# Designing a nanobody against an Asgard Sm domain

The target is an Sm domain-containing protein from the Asgard group.

Target sequence: MPIKALEQQLNDIVSIKLKDQRIFRGRLTRCDMYMNLTLVDAEELEEENTKAKYGQVLIRGNNILWIQIPE

Starting nanobody, numbered sequentially along its chain: QVQLVETGGGLVQAGGSLRLSCAASGRTSGLLLMAWFRQAPGTEREFVALISRRGATYYADSVKGRFVISRDNDKNMAYLQMNSLKSEDTAIYYCGAAHRFRIGKELTPEGYSYWGQGTQVTVSS

This is the structural model for those sequences.
Amino acid sequence: MPIKALEQQLNDIVSIKLKDQRIFRGRLTRCDMYMNLTLVDAEELEEENTKAKYGQVLIRGNNILWIQIPE
Amino acid sequence: QVQLVETGGGLVQAGGSLRLSCAASGRTSGLLLMAWFRQAPGTEREFVALISRRGATYYADSVKGRFVISRDNDKNMAYLQMNSLKSEDTAIYYCGAAHRFRIGKELTPEGYSYWGQGTQVTVSS
């Protein structure tokens, strides 16, 4: 499992899609060996629009479909 | 929307070396992962190595210590330096790329959105 590739995105803004189809965007501040993630200044997105804002979101690694970096 | 072109394949004797290149063009900003896979006749495409945008690498056990993947983001290139080649390294080598880190798929072809045409590597004894 190439966790080091994901750890290199610490302190970057990322977008994350979950298995339940929700999308979150925020600054990645923690990634553990199980791919549990912490985002700060996080937003839930719907059709690229902000649906809700959160201060901090903890995401369980087993709920993640994909992670991307903004262009 | 991303095109990949592999070069550098050829015929080489066992124990020898080759360097493969993969040139990416098109919408290359944000390519998170680039990888090499290979396929011998009658087999599935198998993972060889990957490299992240910031240089983290991961290798299949069968090539560790012999192959080195590298990447030049300014030139949109990935490279595979293959040393100490063996006959079992004979295959078509494919470059793959993705904008997304697809959890659980990174070591499989399903983790990658773009592919090159492949370049043949043949290792003779």

Nothing here was tested in an assay: all structures and effects on binding are computed predictions.

## The CDR2 loop

What happens when the binder changes R to I at position 53, in CDR2? The edit is predicted to be beneficial. R53 only grazes the target's I69, whereas I53 rests against it, and a branched hydrocarbon plausibly suits this nonpolar partner better than a charged side chain. This design becomes the parent, the best so far, on which further edits are made.

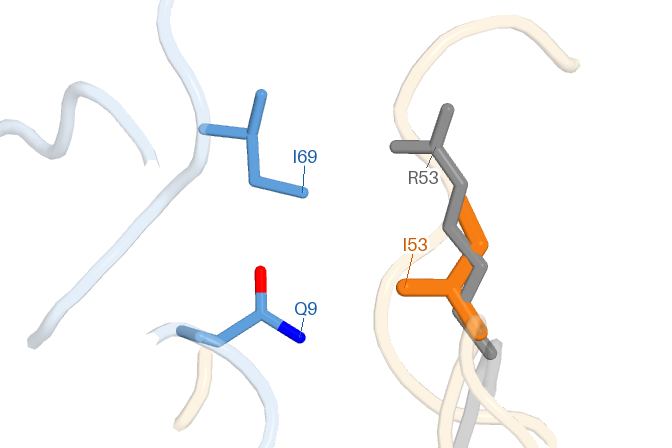
R to I at position 53 beside target Q9 and I69, with the old side chain gray, the new one orange and the target's residues blue. Only one of the repeated predictions is pictured each time, with dashes for its possible hydrogen bonds; the text follows the consensus of the predictions, so the two can differ.

How does CDR2 take L to M at position 50 together with S to K at position 52? The pair is predicted to be strongly deleterious. In the parent, L50 lies against target P2, while S52 touches target A5 and hydrogen bonds to Q8. The variant cannot be placed reliably on the target. A long lysine may not fit where serine sits, but neither edit is tested alone. Both are dropped.

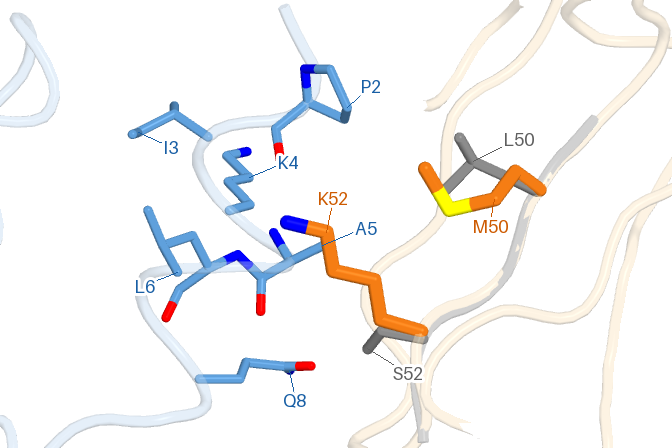
L to M at position 50 and S to K at position 52, laid onto the parent's pose near target P2, A5 and Q8.

Is there room for A to V at position 56? This edit is predicted to be deleterious and is discarded. A56 nestles against K4, A5 and Q8 of the target's N-terminal helix, its backbone hydrogen bonding to Q8. Valine keeps K4 and A5 but loses Q8, as does binder S52. The extra bulk probably nudges the loop out of place.

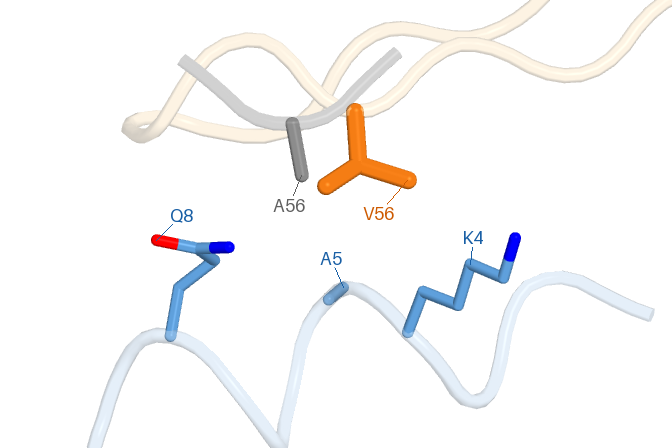
A to V at position 56, with target K4, A5 and Q8.

What about Y to V at position 58, combined with R to D at position 102 in CDR3? Together they are predicted to be deleterious, so the parent stays. Y58 leans on target P2, while the shorter valine just brushes M1. Position 102 skims target L65 and W66 with either side chain. Binder S52 also loses its bond to Q8, and A56 its contact with K4. A loosened CDR2 could be responsible, though the charge reversal may contribute.

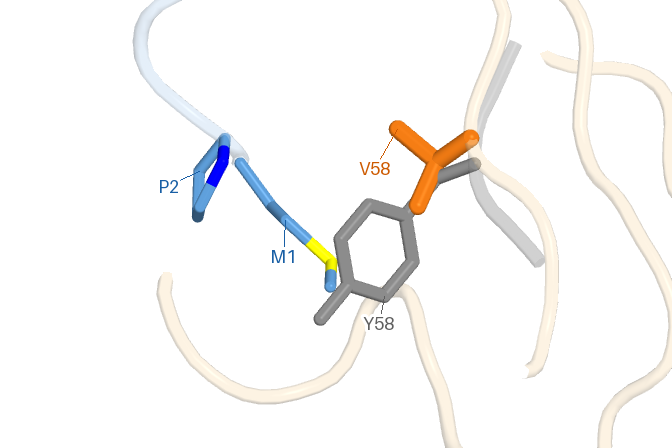
Y to V at position 58, with target M1 and P2.

## Between the target's strand and helix

How does CDR3 fare with R to Y at position 100 and F to M at position 101? The combination is predicted to be deleterious and is set aside. Tyrosine lies against target W66 and Q68 as arginine does, but lacks its hydrogen bond to Q68. Methionine preserves the backbone bond to target I67 and the contacts with A5 and L6, yet gives up P2. Either edit could account for the result.

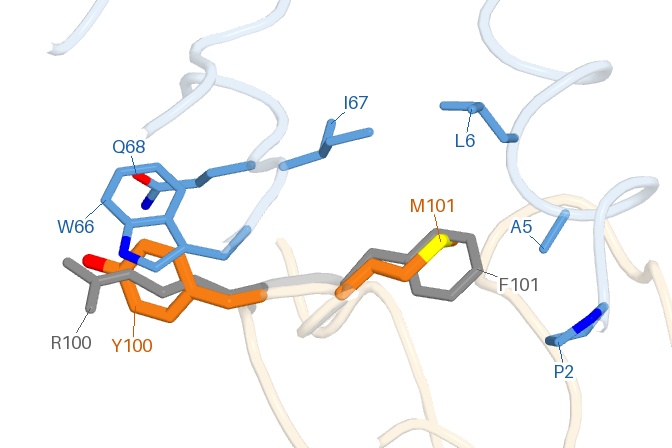
R to Y at position 100 and F to M at position 101, with target P2, A5, L6, W66, I67 and Q68.

Back in CDR2, what follows from R to Y at position 54 with Y to D at position 58? This design is also predicted to be deleterious and is not kept. R54 lies along target Q8, hydrogen bonds with it and forms a salt bridge with D12. Tyrosine shifts toward Q9 and I69 and offers D12 only a hydrogen bond. Binder D58 trades contact with P2 for a bond to the backbone of M1. Losing the charge pair is a plausible cost, though the two edits are confounded.

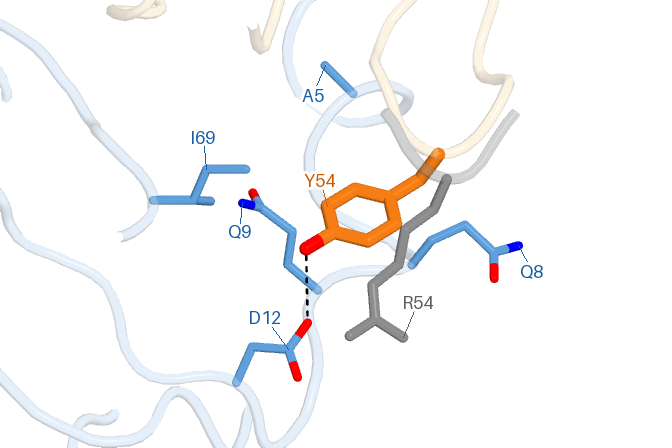
R to Y at position 54, with target Q8, Q9, D12 and I69.

Does H to Y at position 99, in CDR3, matter? It is predicted to be neutral. Histidine makes only glancing contact with target I67, Q68, I69 and E71, and tyrosine does likewise with I67 and Q68. Neither ring appears to hold much, and the parent retains H99.

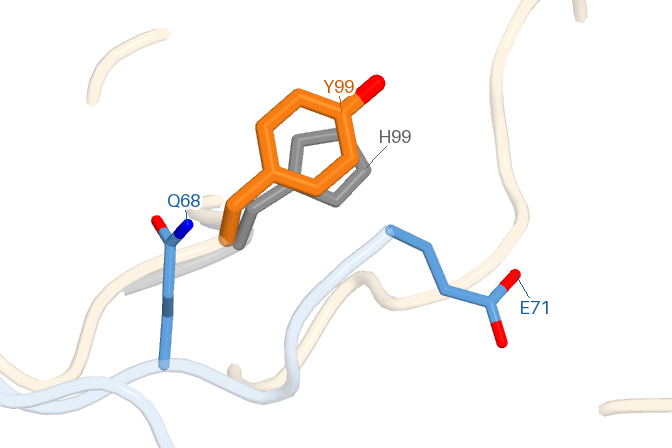
H to Y at position 99, with target Q68 and E71.

What does F to L at position 101 do? The edit is predicted to be beneficial and enters the parent. Leucine keeps target P2 and the backbone bond to I67 but releases A5 and L6. Binder I103 gains contact with target L65, while A56 and Y58 lose some packing. A smaller nonpolar side chain may let CDR3 settle against the target's strand, although these mixed changes do not clearly explain the gain.

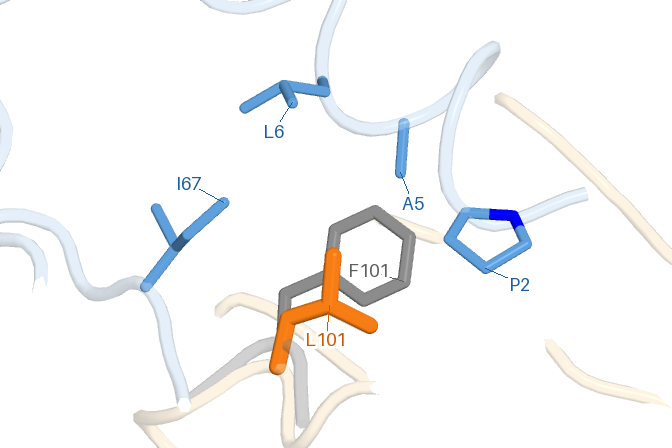
F to L at position 101, with target P2, A5, L6 and I67.

And next door, R to S at position 100? The change is predicted to be strongly deleterious and is rejected. Arginine stretches across target W66 and Q68 and hydrogen bonds to the latter. With serine, no dependable arrangement of the complex emerges. It is probably too short to cover this part of the strand.

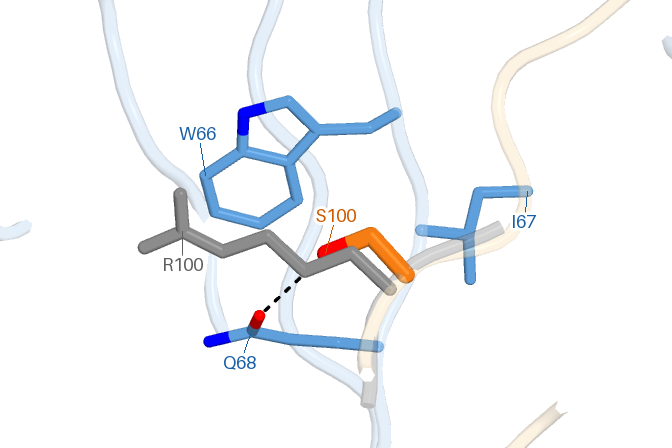
R to S at position 100, with target W66, I67 and Q68.

How does R to Y at position 54 behave on its own? It is predicted to be deleterious here too, so R54 stays. Tyrosine touches target Q8 and Q9 and hydrogen bonds to D12, but arginine's salt bridge and bonds to Q8 disappear. Binder S52 and A56 lose their bonds to Q8 as well, suggesting that arginine steadies the whole loop.

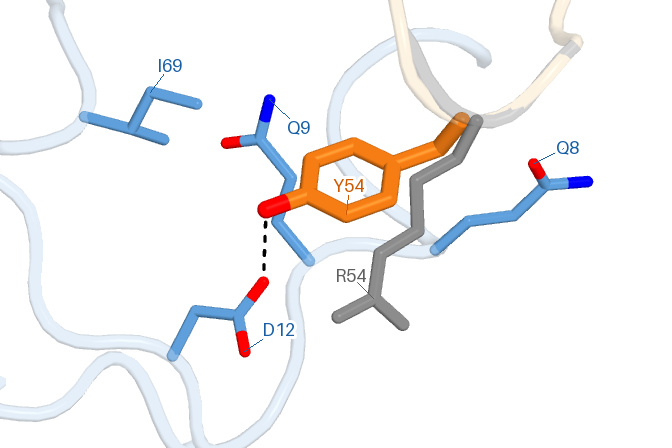
R to Y at position 54, with target Q8, Q9, D12 and I69.

## CDR1 and the edges of the site

In CDR1, what is the effect of L to F at position 32? The edit is predicted to be strongly beneficial and is carried forward. Leucine reaches only target I69, whereas phenylalanine spans Q9, I67, Q68 and I69. Its broad, nonpolar ring seems to fill the space between the helix and the end of the strand.

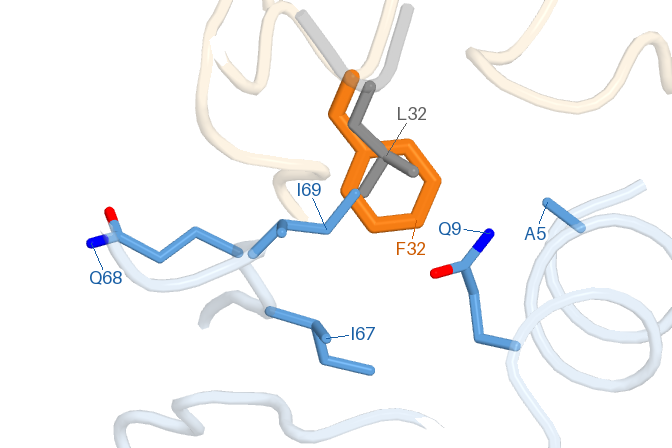
L to F at position 32, with target Q9, I67, Q68 and I69.

With F32 in place, what comes of reverting L to F at position 101? The reversal is predicted to be neutral, and L101 remains. Leucine here touches target L6, while phenylalanine touches M1, P2 and A5. Both keep the backbone bond to I67. Leucine's earlier advantage thus appears to depend on the surrounding residues.

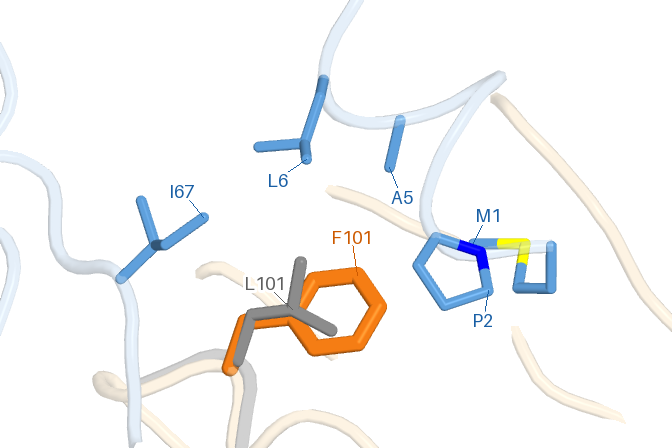
L to F at position 101, with target M1, P2, A5, L6 and I67.

Further along CDR3, does E to T at position 106 make a difference? This too is predicted to be neutral and is not adopted. Glutamate only skims target M1 and P2, and threonine makes no lasting contact, so there is apparently little to lose.

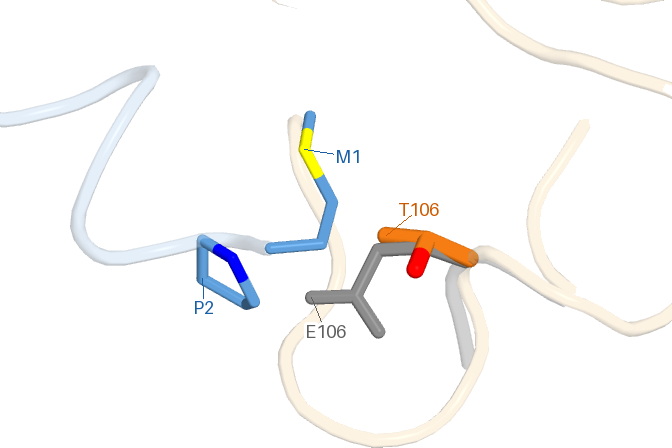
E to T at position 106, with target M1 and P2.

What if S to G at position 29, in CDR1, accompanies S to A at position 52, in CDR2? The pair is predicted to be beneficial, and both join the parent. S29 has no persistent partner, while G29 brushes target E71. A52 gives up serine's hydrogen bond to target Q8 and lightly touches A5. These contacts do not explain the gain, and neither edit can be credited separately.

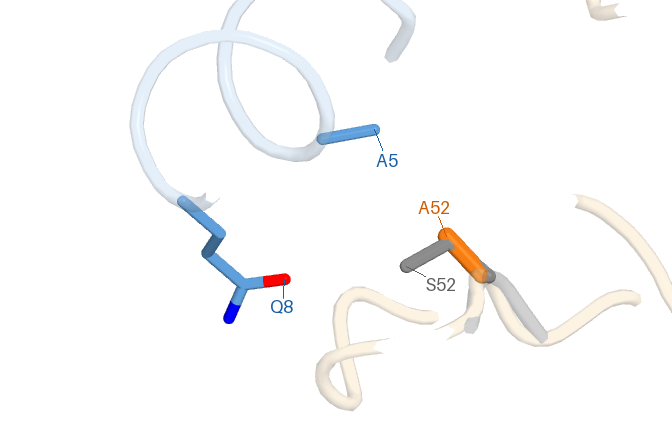
S to A at position 52, with target A5 and Q8.

How do G to R at position 30 and L to G at position 101 work out together? They are predicted to be strongly deleterious and are discarded. Where G30 grazes the target's tail, R30 lies against I69 and bonds through its backbone to E71. However, binder R27 loses its salt bridge to E71, F32 leaves I67, and I53 leaves I69. G101 keeps the backbone bond to I67 but has no side chain to meet P2. Crowding in CDR1, a gap under CDR3, or both could be responsible.

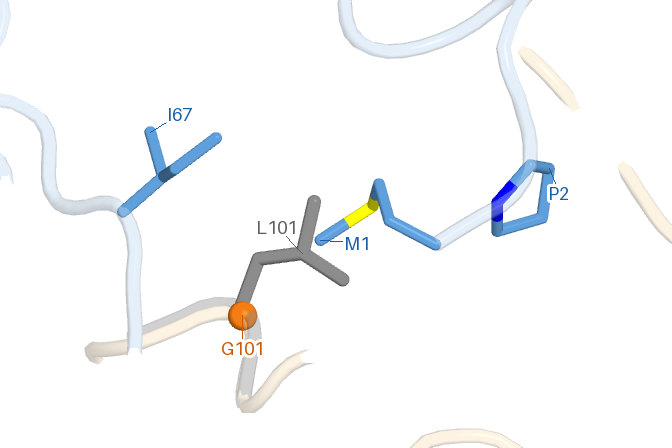
L to G at position 101, with target M1, P2 and I67.

What does another ring do, with F to H at position 32? It is predicted to be strongly deleterious, so F32 stays. Phenylalanine presses against target Q9, I67 and I69, which histidine merely brushes. Binder R54 also loses Q9, and L101 loses P2. A smaller, polar ring seems poorly matched to the isoleucines.

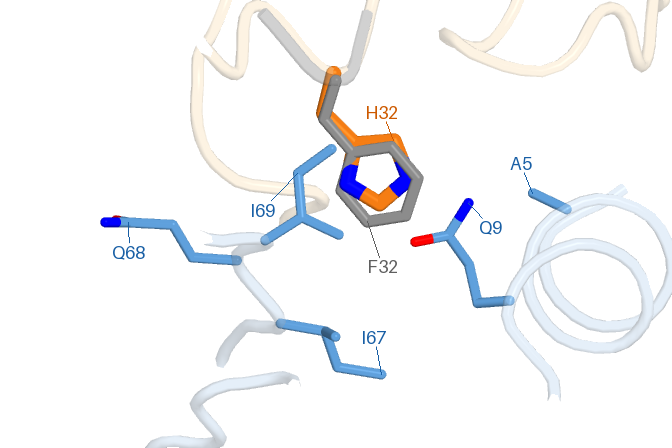
F to H at position 32, with target Q9, I67 and I69.

## Along the helix and back to the strand

How does CDR2 respond to Y to N at position 58? The edit is predicted to be neutral, and the parent keeps Y58. Asparagine contacts target M1 just as tyrosine does, and binder E106 picks up P2. The ring therefore seems dispensable in this parent.

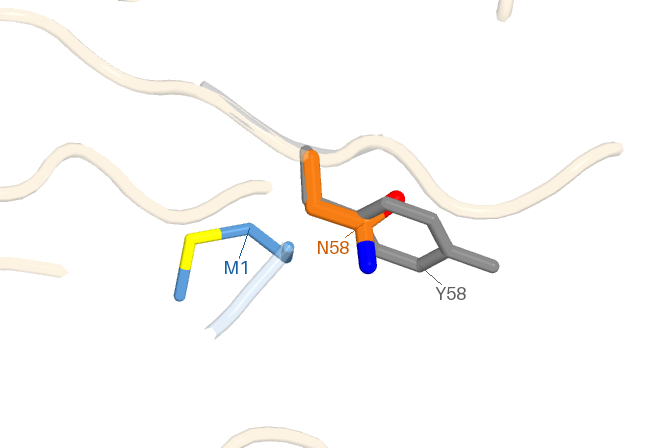
Y to N at position 58, with target M1.

What follows from R to S at position 54? This edit is predicted to be strongly deleterious and is dropped. Serine finds hydrogen bonds to the backbone of target K4 and A5 and stays in touch with Q8, but loses Q9 and the salt bridge to D12. Binder F32 also loses Q9, and A56 its bond to Q8. The new bonds apparently cannot replace arginine's reach and charge.

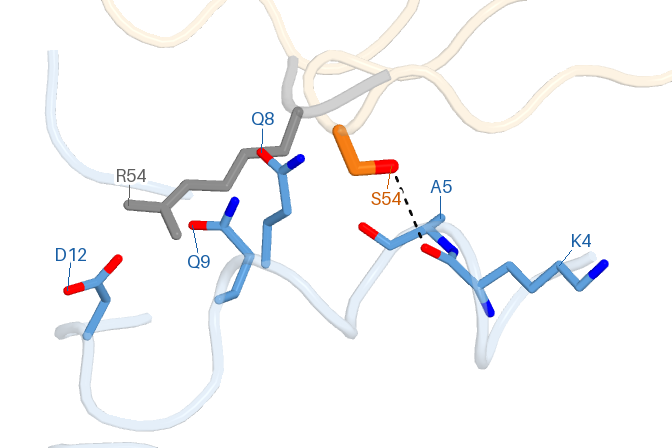
R to S at position 54, with target K4, A5, Q8, Q9 and D12.

And R to K at position 100, in CDR3? The swap is predicted to be neutral, leaving R100 in place. Lysine still lies across target W66 and Q68, without the hydrogen bond to Q68. Set beside the serine result, this suggests that length, and perhaps positive charge, matter more than that bond.

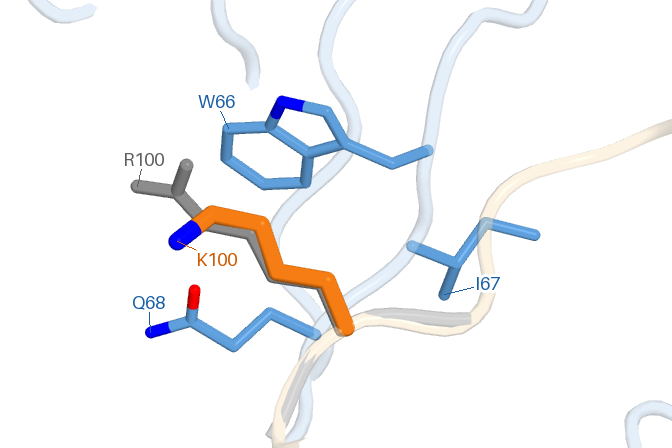
R to K at position 100, with target W66, I67 and Q68.

## The assembled interface

The best design overall carries S to G at position 29, L to F at position 32, S to A at position 52, R to I at position 53 and F to L at position 101. Its complex is modelled with confidence, and together the edits are predicted to be strongly beneficial relative to the start.

Final sequence: QVQLVETGGGLVQAGGSLRLSCAASGRTGGLFLMAWFRQAPGTEREFVALIAIRGATYYADSVKGRFVISRDNDKNMAYLQMNSLKSEDTAIYYCGAAHRLRIGKELTPEGYSYWGQGTQVTVSS

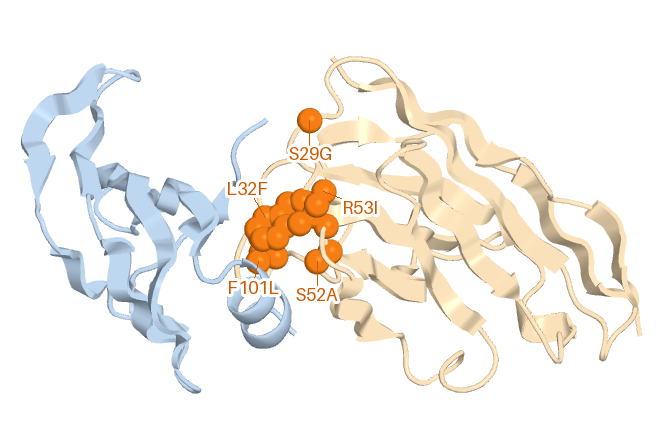
The whole final complex, with the target pale blue, the binder pale orange and side chains that differ from the start as orange spheres.

## What this target wants

The predictions favor nonpolar cover around target I67 and I69, supplied by phenylalanine at binder position 32 and isoleucine at 53. Along the helix, they favor arginine at 54, engaging target Q8 and D12, with small residues at 56 and probably 52.

On the strand, they favor a long, basic side chain at binder position 100, arginine or lysine, across target W66 and Q68. Leucine or phenylalanine suits 101. The backbones of binder residues 101 and 103 pair with target I67 and L65, while I103, never varied, contacts M35, I64 and L65. Binder positions 58, 99 and 106 tolerate the single substitutions tried.

The predictions argue against serine at binder position 54 or 100, tyrosine at 54, histidine at 32 and added bulk at 56. Lysine at 52, arginine at 30 and glycine at 101 also warrant caution, though each appears only alongside another edit.